The target is the 4'-phosphopantetheinyl transferase Sfp from Robinsoniella.

Target sequence: MNTLNFYDVFVYICKGTDPSLRNRRLQKCARHFAGLYGDEINCYTEKYGNYGKPYFSENRGVHYSISHSGDYWMCAFHKEPIGFDIQEHKAIDFINIAKHWYHPQEYETVLEKGANQFYDIWCAKESYLKYIGMGLRQPMKDFSVIEENKLKNRILDTELVNISRKPGYSLCICAEKIINIYFLVYF

Starting minibinder: MLTEEDEFAVEVAELILGEVDKEEVVKEFRRAKEKYDDLVLPMEVSVEDLPNGKPFLIGDKELRKLR

A model of the two together, with the target as the first chain:
């Protein structure tokens, strides 16, 4: 029934954001993900692109994006490039930020819908920027993740998946193609 | 009765799905935990099922395929 698909996304979720745990968490999640596809190795080598995006140099179809906010550390895995963002909502001047940094269509929806809209837009834009990883230095004002007051399901050649169900948090995944998304709690 | 891990599993389920049956989440979490040492909450969200933002949850039967 739920056959593993090449374009499936696996999101691993841990409690707490202690940075000393990052590397152990990443290795264990990567081994689990690669193991699903029969391609596990003992240890993955992290390198950083020209603009700071981490990746595994073994080039074995293990792409990931780490994000942490609030009490959550999360890592999304995909066989192809992926961007992922989680953001706890905070008391900030989001109207001024949207006015100066967001596309006008996005800003108009923030004025109407408030903080929840601001952060959903933020996560969608961040997930896309993480996906491209090349340091696309396109100002946030130059593209919109909003059309007709709604978050888009696609931007350019990518899919955007918003998973913002709990008040006070926004989540978004970006990849060229996404079939299924699995969420796994890791302790 | 509820462990810290049980409470976190419920918290994550609420984060991903919104409203959940907490008793059922704990039951499924504990069952999965007995079968998988350190990966315990099998939740699935299909992109095709989200045009209106409603995810699907697939129980721990799918974790057996992932081992």

Every structure and outcome here is computed rather than measured, with each effect judged by comparing predicted interfaces.

## Round 1: G18D

G18D is predicted to render the binder less potent than the starting design, our first reference. This loop glycine only grazes the target's R165, while aspartate forms a salt bridge with it. Glycine allows backbone shapes that other residues find difficult, so strain in the loop may outweigh the new charge pair.

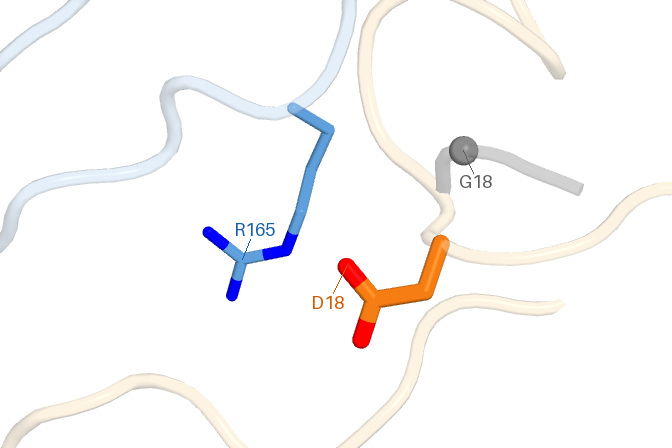
G18D beside target R165, with the old side chain in gray, the new one in orange and the target in blue. Throughout, dashed lines are the polar contacts of just the one model drawn; the discussion ignores those that don't recur across predictions.

## Round 2: E5F

E5F, in the binder's first helix, leaves predicted binding about as it is. Both side chains rest against the target's F187. Elsewhere, binder E4 gains contact with that ring and binder F29 loses it, so the swap seems to redistribute packing without improving it.

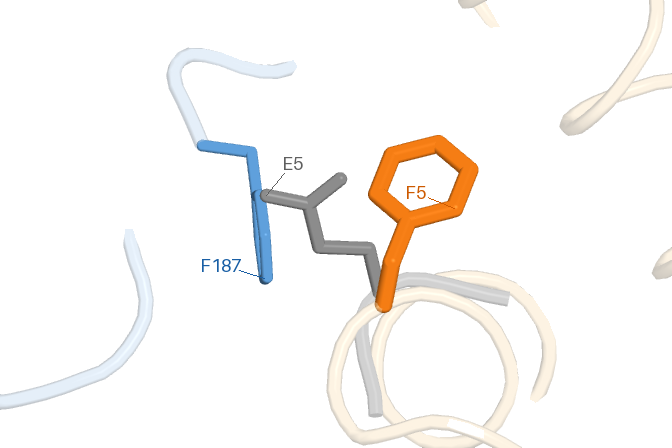
E5F next to target F187.

## Round 3: F29Y

F29Y leaves the design a weaker binder in the prediction. This second-helix position still leans on the target's F187, but the pose shifts, and binder L66 comes to touch target R165. The added hydroxyl may be awkward to accommodate in the original arrangement.

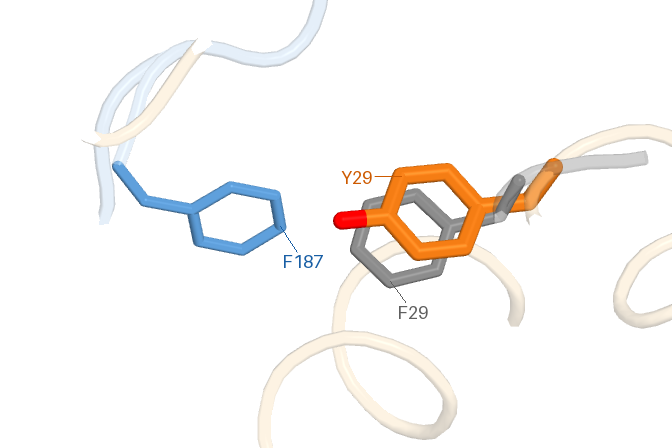
F29Y alongside target F187.

## Round 4: L39E

For predicted binding, L39E is neutral. Leucine, on the binder's first strand, lies against target Y12, H32 and Y186. Glutamate keeps only Y186, but the pose moves and backbone hydrogen bonds appear, from binder E39 to target F187 and from binder L41 to target V185. These plausibly offset the lost packing.

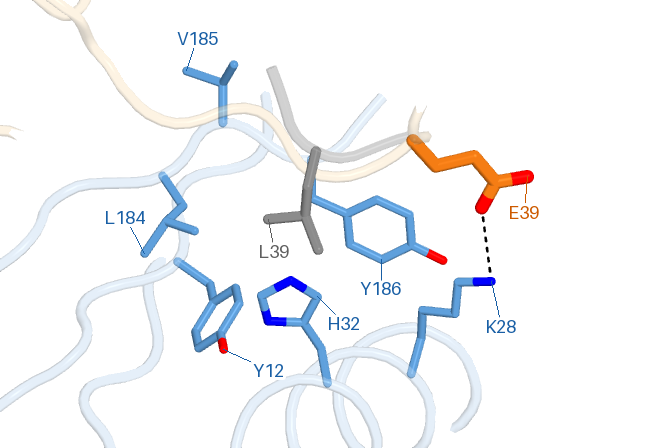
L39E among target Y12, K28, H32, L184, V185 and Y186.

## Round 5: P42L

The binder is altered by P42L, and its modelled grip tightens. Proline, in the first strand, only brushes the target's F183. Leucine makes a backbone hydrogen bond with that residue and nestles against target V185. Binder L15 also gains a backbone bond to target R165, and binder V47 meets target I179.

Proline lacks the amide hydrogen that strands use to pair, so replacing it probably makes for a better strand. P42L joins the reference.

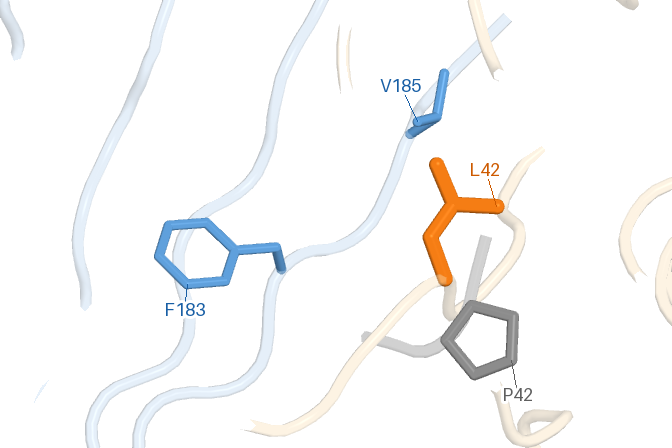
P42L with target F183 and V185.

## Round 6: F56Y

Versus the new reference, F56Y is predicted to bind about equally well. Neither ring at this second-strand position holds a lasting contact with the target, which may be why the extra hydroxyl matters little.

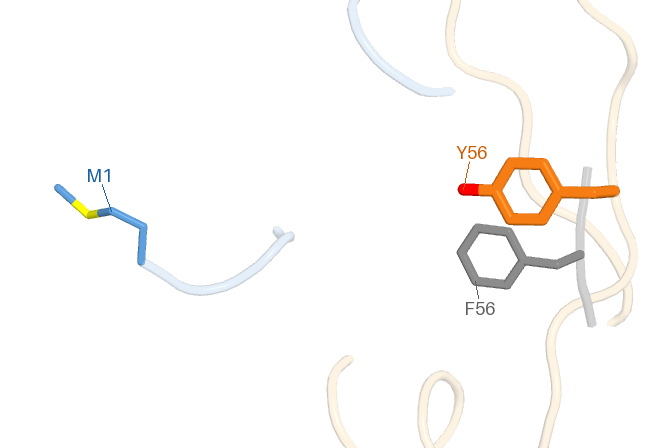
F56Y near target M1.

## Round 7: I16E

I16E lowers the binder's predicted potency. Isoleucine reaches from the first helix to the target's I163 and F183, and glutamate sits against the same pair. Pressing a charge onto this greasy patch probably costs it favorable contact with water. A new salt bridge between binder E11 and target K15 does not rescue the swap.

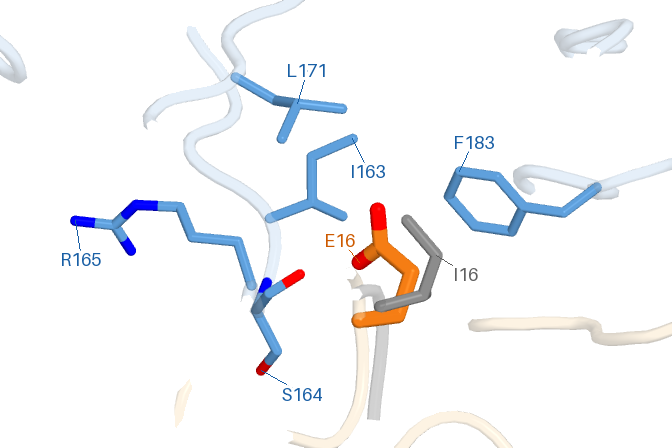
I16E among target I163, S164, R165, L171 and F183.

## Round 8: V45I

V45I, on the first strand, leaves computed binding essentially unchanged. Isoleucine keeps valine's backbone hydrogen bond to target I181 and its contact with target F183, and also reaches target I163. There appears to be room for one more carbon, but little reward for it.

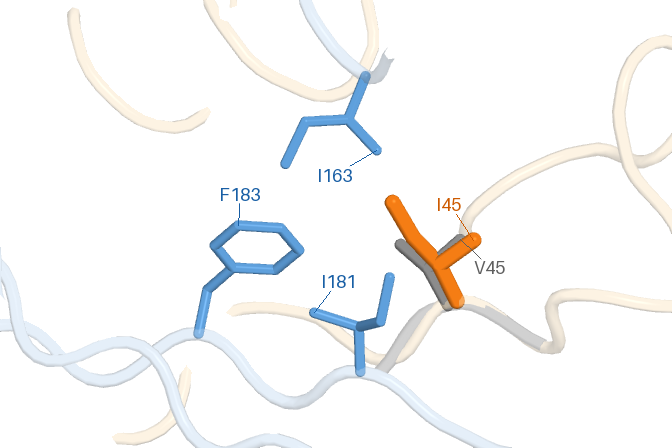
V45I with target I163, I181 and F183.

## Round 9: V12A

V12A leaves the design an equally good binder, going by the prediction. Valine in the first helix touches the target's I13 and V185, whereas the shorter alanine reaches only I13. That second contact seems dispensable, perhaps because other binder residues also cover target V185.

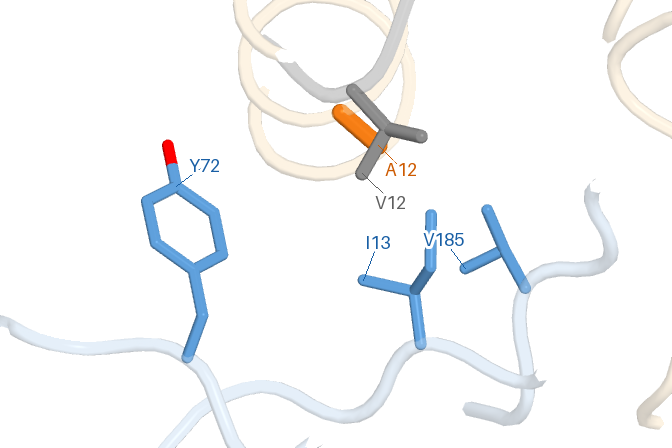
V12A beside target I13, Y72 and V185.

## Round 10: L50Q

As far as modelled binding goes, L50Q is neutral. The loop leucine skims the target's V161 and R165, and glutamine finds no consistent partner. Binder E44 also loses a hydrogen bond to target N2, with no evident overall cost.

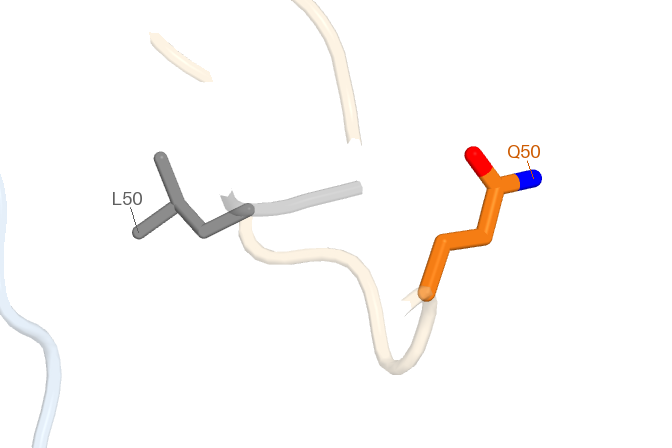
L50Q, with the old binder overlaid on the new pose and no target residue close enough to draw.

## Round 11: E11D

With E11D, the binder's predicted hold on the target tightens. This first-helix residue makes only glancing contact with target Y72, before and after. The swap keeps the negative charge and shortens the side chain by one carbon, but the contacts do not explain the gain. The reference now carries P42L+E11D.

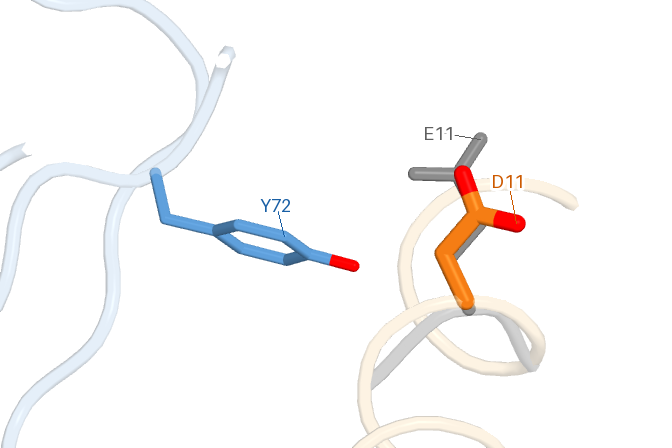
E11D next to target Y72.

## Round 12: P55L

Against that reference, P55L is predicted to bind far better. Proline, in the second strand, lightly touches the target's I163 and R165, while leucine has no stable target contact at all. The gains appear on the first strand, where binder V40, L41 and L42 settle against target L184, F187 and M1, respectively. Meanwhile, binder D38 gives up its salt bridge to target K28 and its contacts with target Y186 and F187.

The benefit therefore looks indirect: removing another strand proline may let the binder's sheet seat itself better. The reference becomes P42L+E11D+P55L.

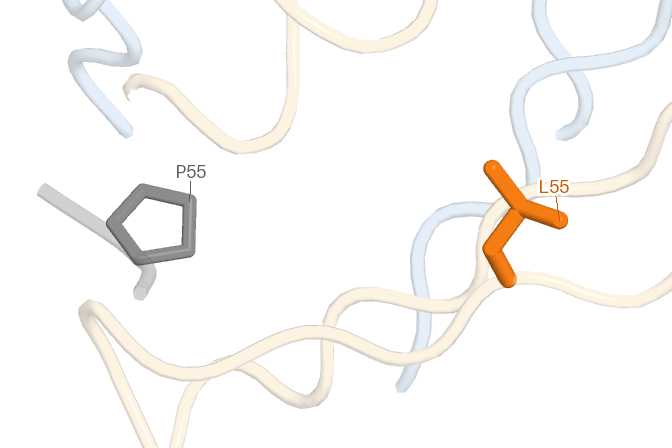
P55L, with the old binder superimposed on the new pose and no target residue near enough to show.

## Round 13: R64E

R64E renders the binder far less potent in the prediction. Arginine, in the third helix, sits at the edge of target H32, G35, L36 and E40, while glutamate keeps no regular contact. Reversing the charge may turn attraction to the target's E40 into repulsion. Other contacts rearrange too, with binder R67 bonding to the backbone of target G35 and binder V47 losing its packing against target I179.

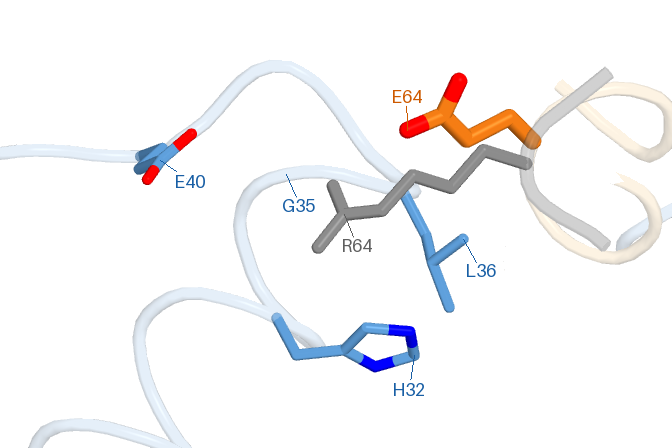
R64E with target H32, G35, L36 and E40.

## Round 14: E44R

E44R, on the first strand, greatly weakens predicted binding. Glutamate lies against the target's N2 and Y182 and hydrogen-bonds to both, including the backbone of N2. Arginine touches target N180 and Y182 but makes none of those bonds. Binder V40 and L41 also lose contacts with target L184, V185 and F187.

Glutamate accepts hydrogen bonds, whereas arginine's side chain donates them, so it probably cannot bridge the target's two ends in the same way.

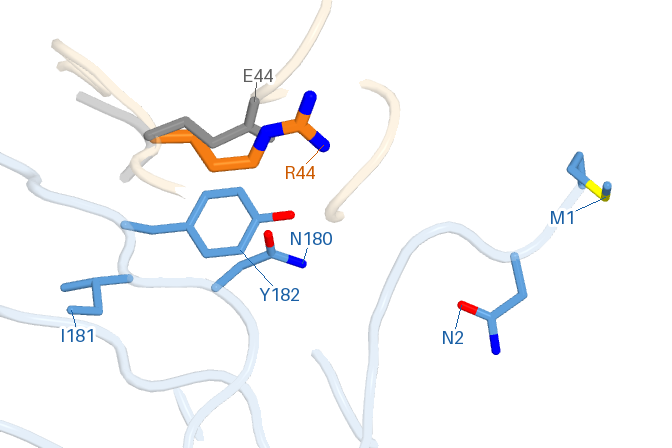
E44R among target M1, N2, N180, I181 and Y182.

## Round 15: V45Y

V45Y is expected to make the design a weaker binder. Tyrosine preserves the strand's backbone bond to target I181 and its contact with F183, while adding packing against target I163 and a hydrogen bond to R165. However, neighboring binder S46 loses its hydrogen bond to target N180. Since isoleucine is tolerated here, the much larger ring may be nudging the strand out of place.

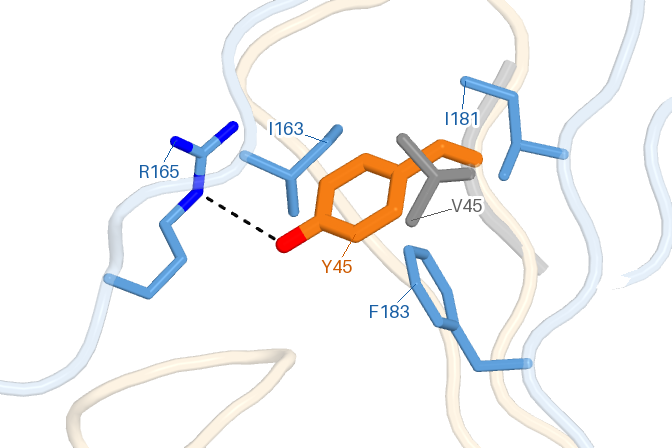
V45Y with target I163, R165, I181 and F183.

## Round 16: L50K

For computed binding, L50K is detrimental. The loop trades leucine's faint contacts with target V161 and R165 for a hydrogen bond from its backbone to R165, and binder S46 loses its bond to target N180. Uncharged glutamine does no harm here on an earlier reference, so a positive charge near the target's arginine is a likelier culprit than the loss of leucine.

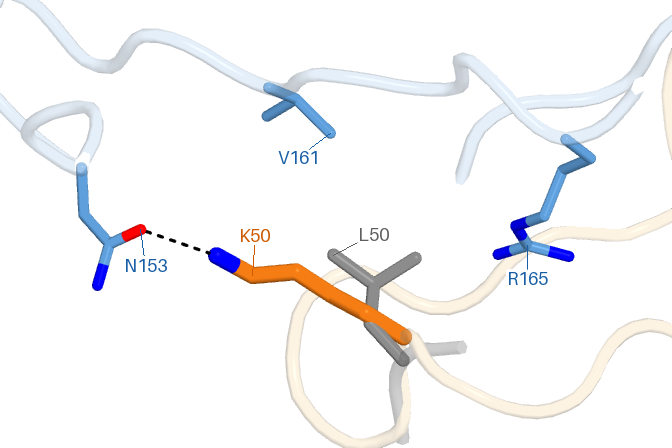
L50K near target N153, V161 and R165.

## Round 17: D60E

Altering the binder by D60E loosens its modelled grip. Aspartate in the third helix hydrogen-bonds to the target's H32. The longer glutamate rests against that histidine and bonds to target Y186 instead, while binder V47 loses its packing with target I179. With the charge unchanged, the shorter reach seems the better fit.

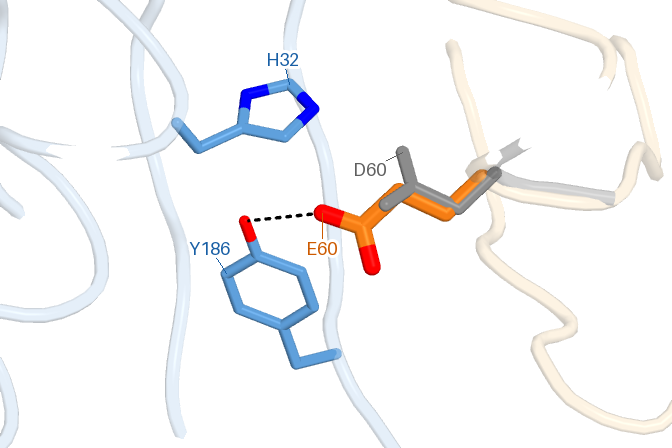
D60E beside target H32 and Y186.

## What this target wants

The best design carries E11D+P42L+P55L. It is predicted to bind far better than the starting design, and its interface is modelled with confidence.

Final sequence: MLTEEDEFAVDVAELILGEVDKEEVVKEFRRAKEKYDDLVLLMEVSVEDLPNGKLFLIGDKELRKLR

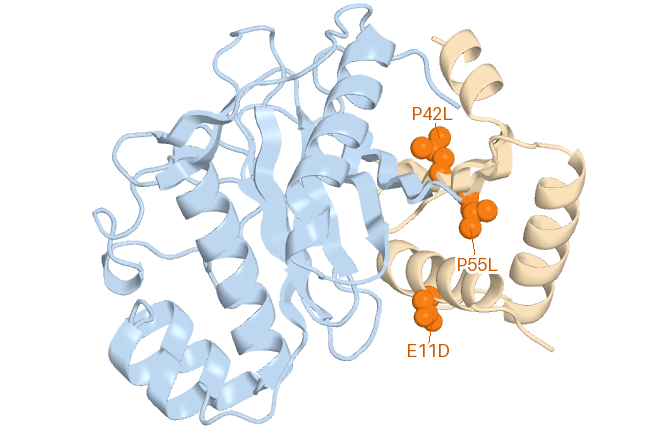
The final complex, with the target in pale blue, the binder in pale orange and the side chains changed from the start as orange spheres.

The predictions favor a binder strand running along the target's C-terminal stretch, with binder L41, M43, V45 and V47 making backbone bonds to target V185, F183, I181 and I179. They prefer leucine to proline at binder strand positions 42 and 55. In the final pose, binder L42 lies against target M1, Y182 and L184. Binder position 44 does best with glutamate, bonding to target N2 and Y182, and position 45 suits a compact hydrophobe such as valine or isoleucine.

The binder's first helix supplies a nonpolar face, with F8, V12, L15 and I16 covering target residues that include I13, Y72, F183 and V185, although position 12 tolerates alanine. Among the binder residues compared, the predictions also favor phenylalanine at 29 against target F187, aspartate at 60 for target H32, arginine at 64 near target E40, glycine at 18 and, for unclear reasons, aspartate at 11.

They disfavor a negative charge at binder position 16, charge reversals at 44 and 64, tyrosine at 29 or 45, and lysine at 50. An extra salt bridge or hydrogen bond is no guarantee of better predicted binding, which seems to depend more on keeping the strand well seated and the nonpolar face intact.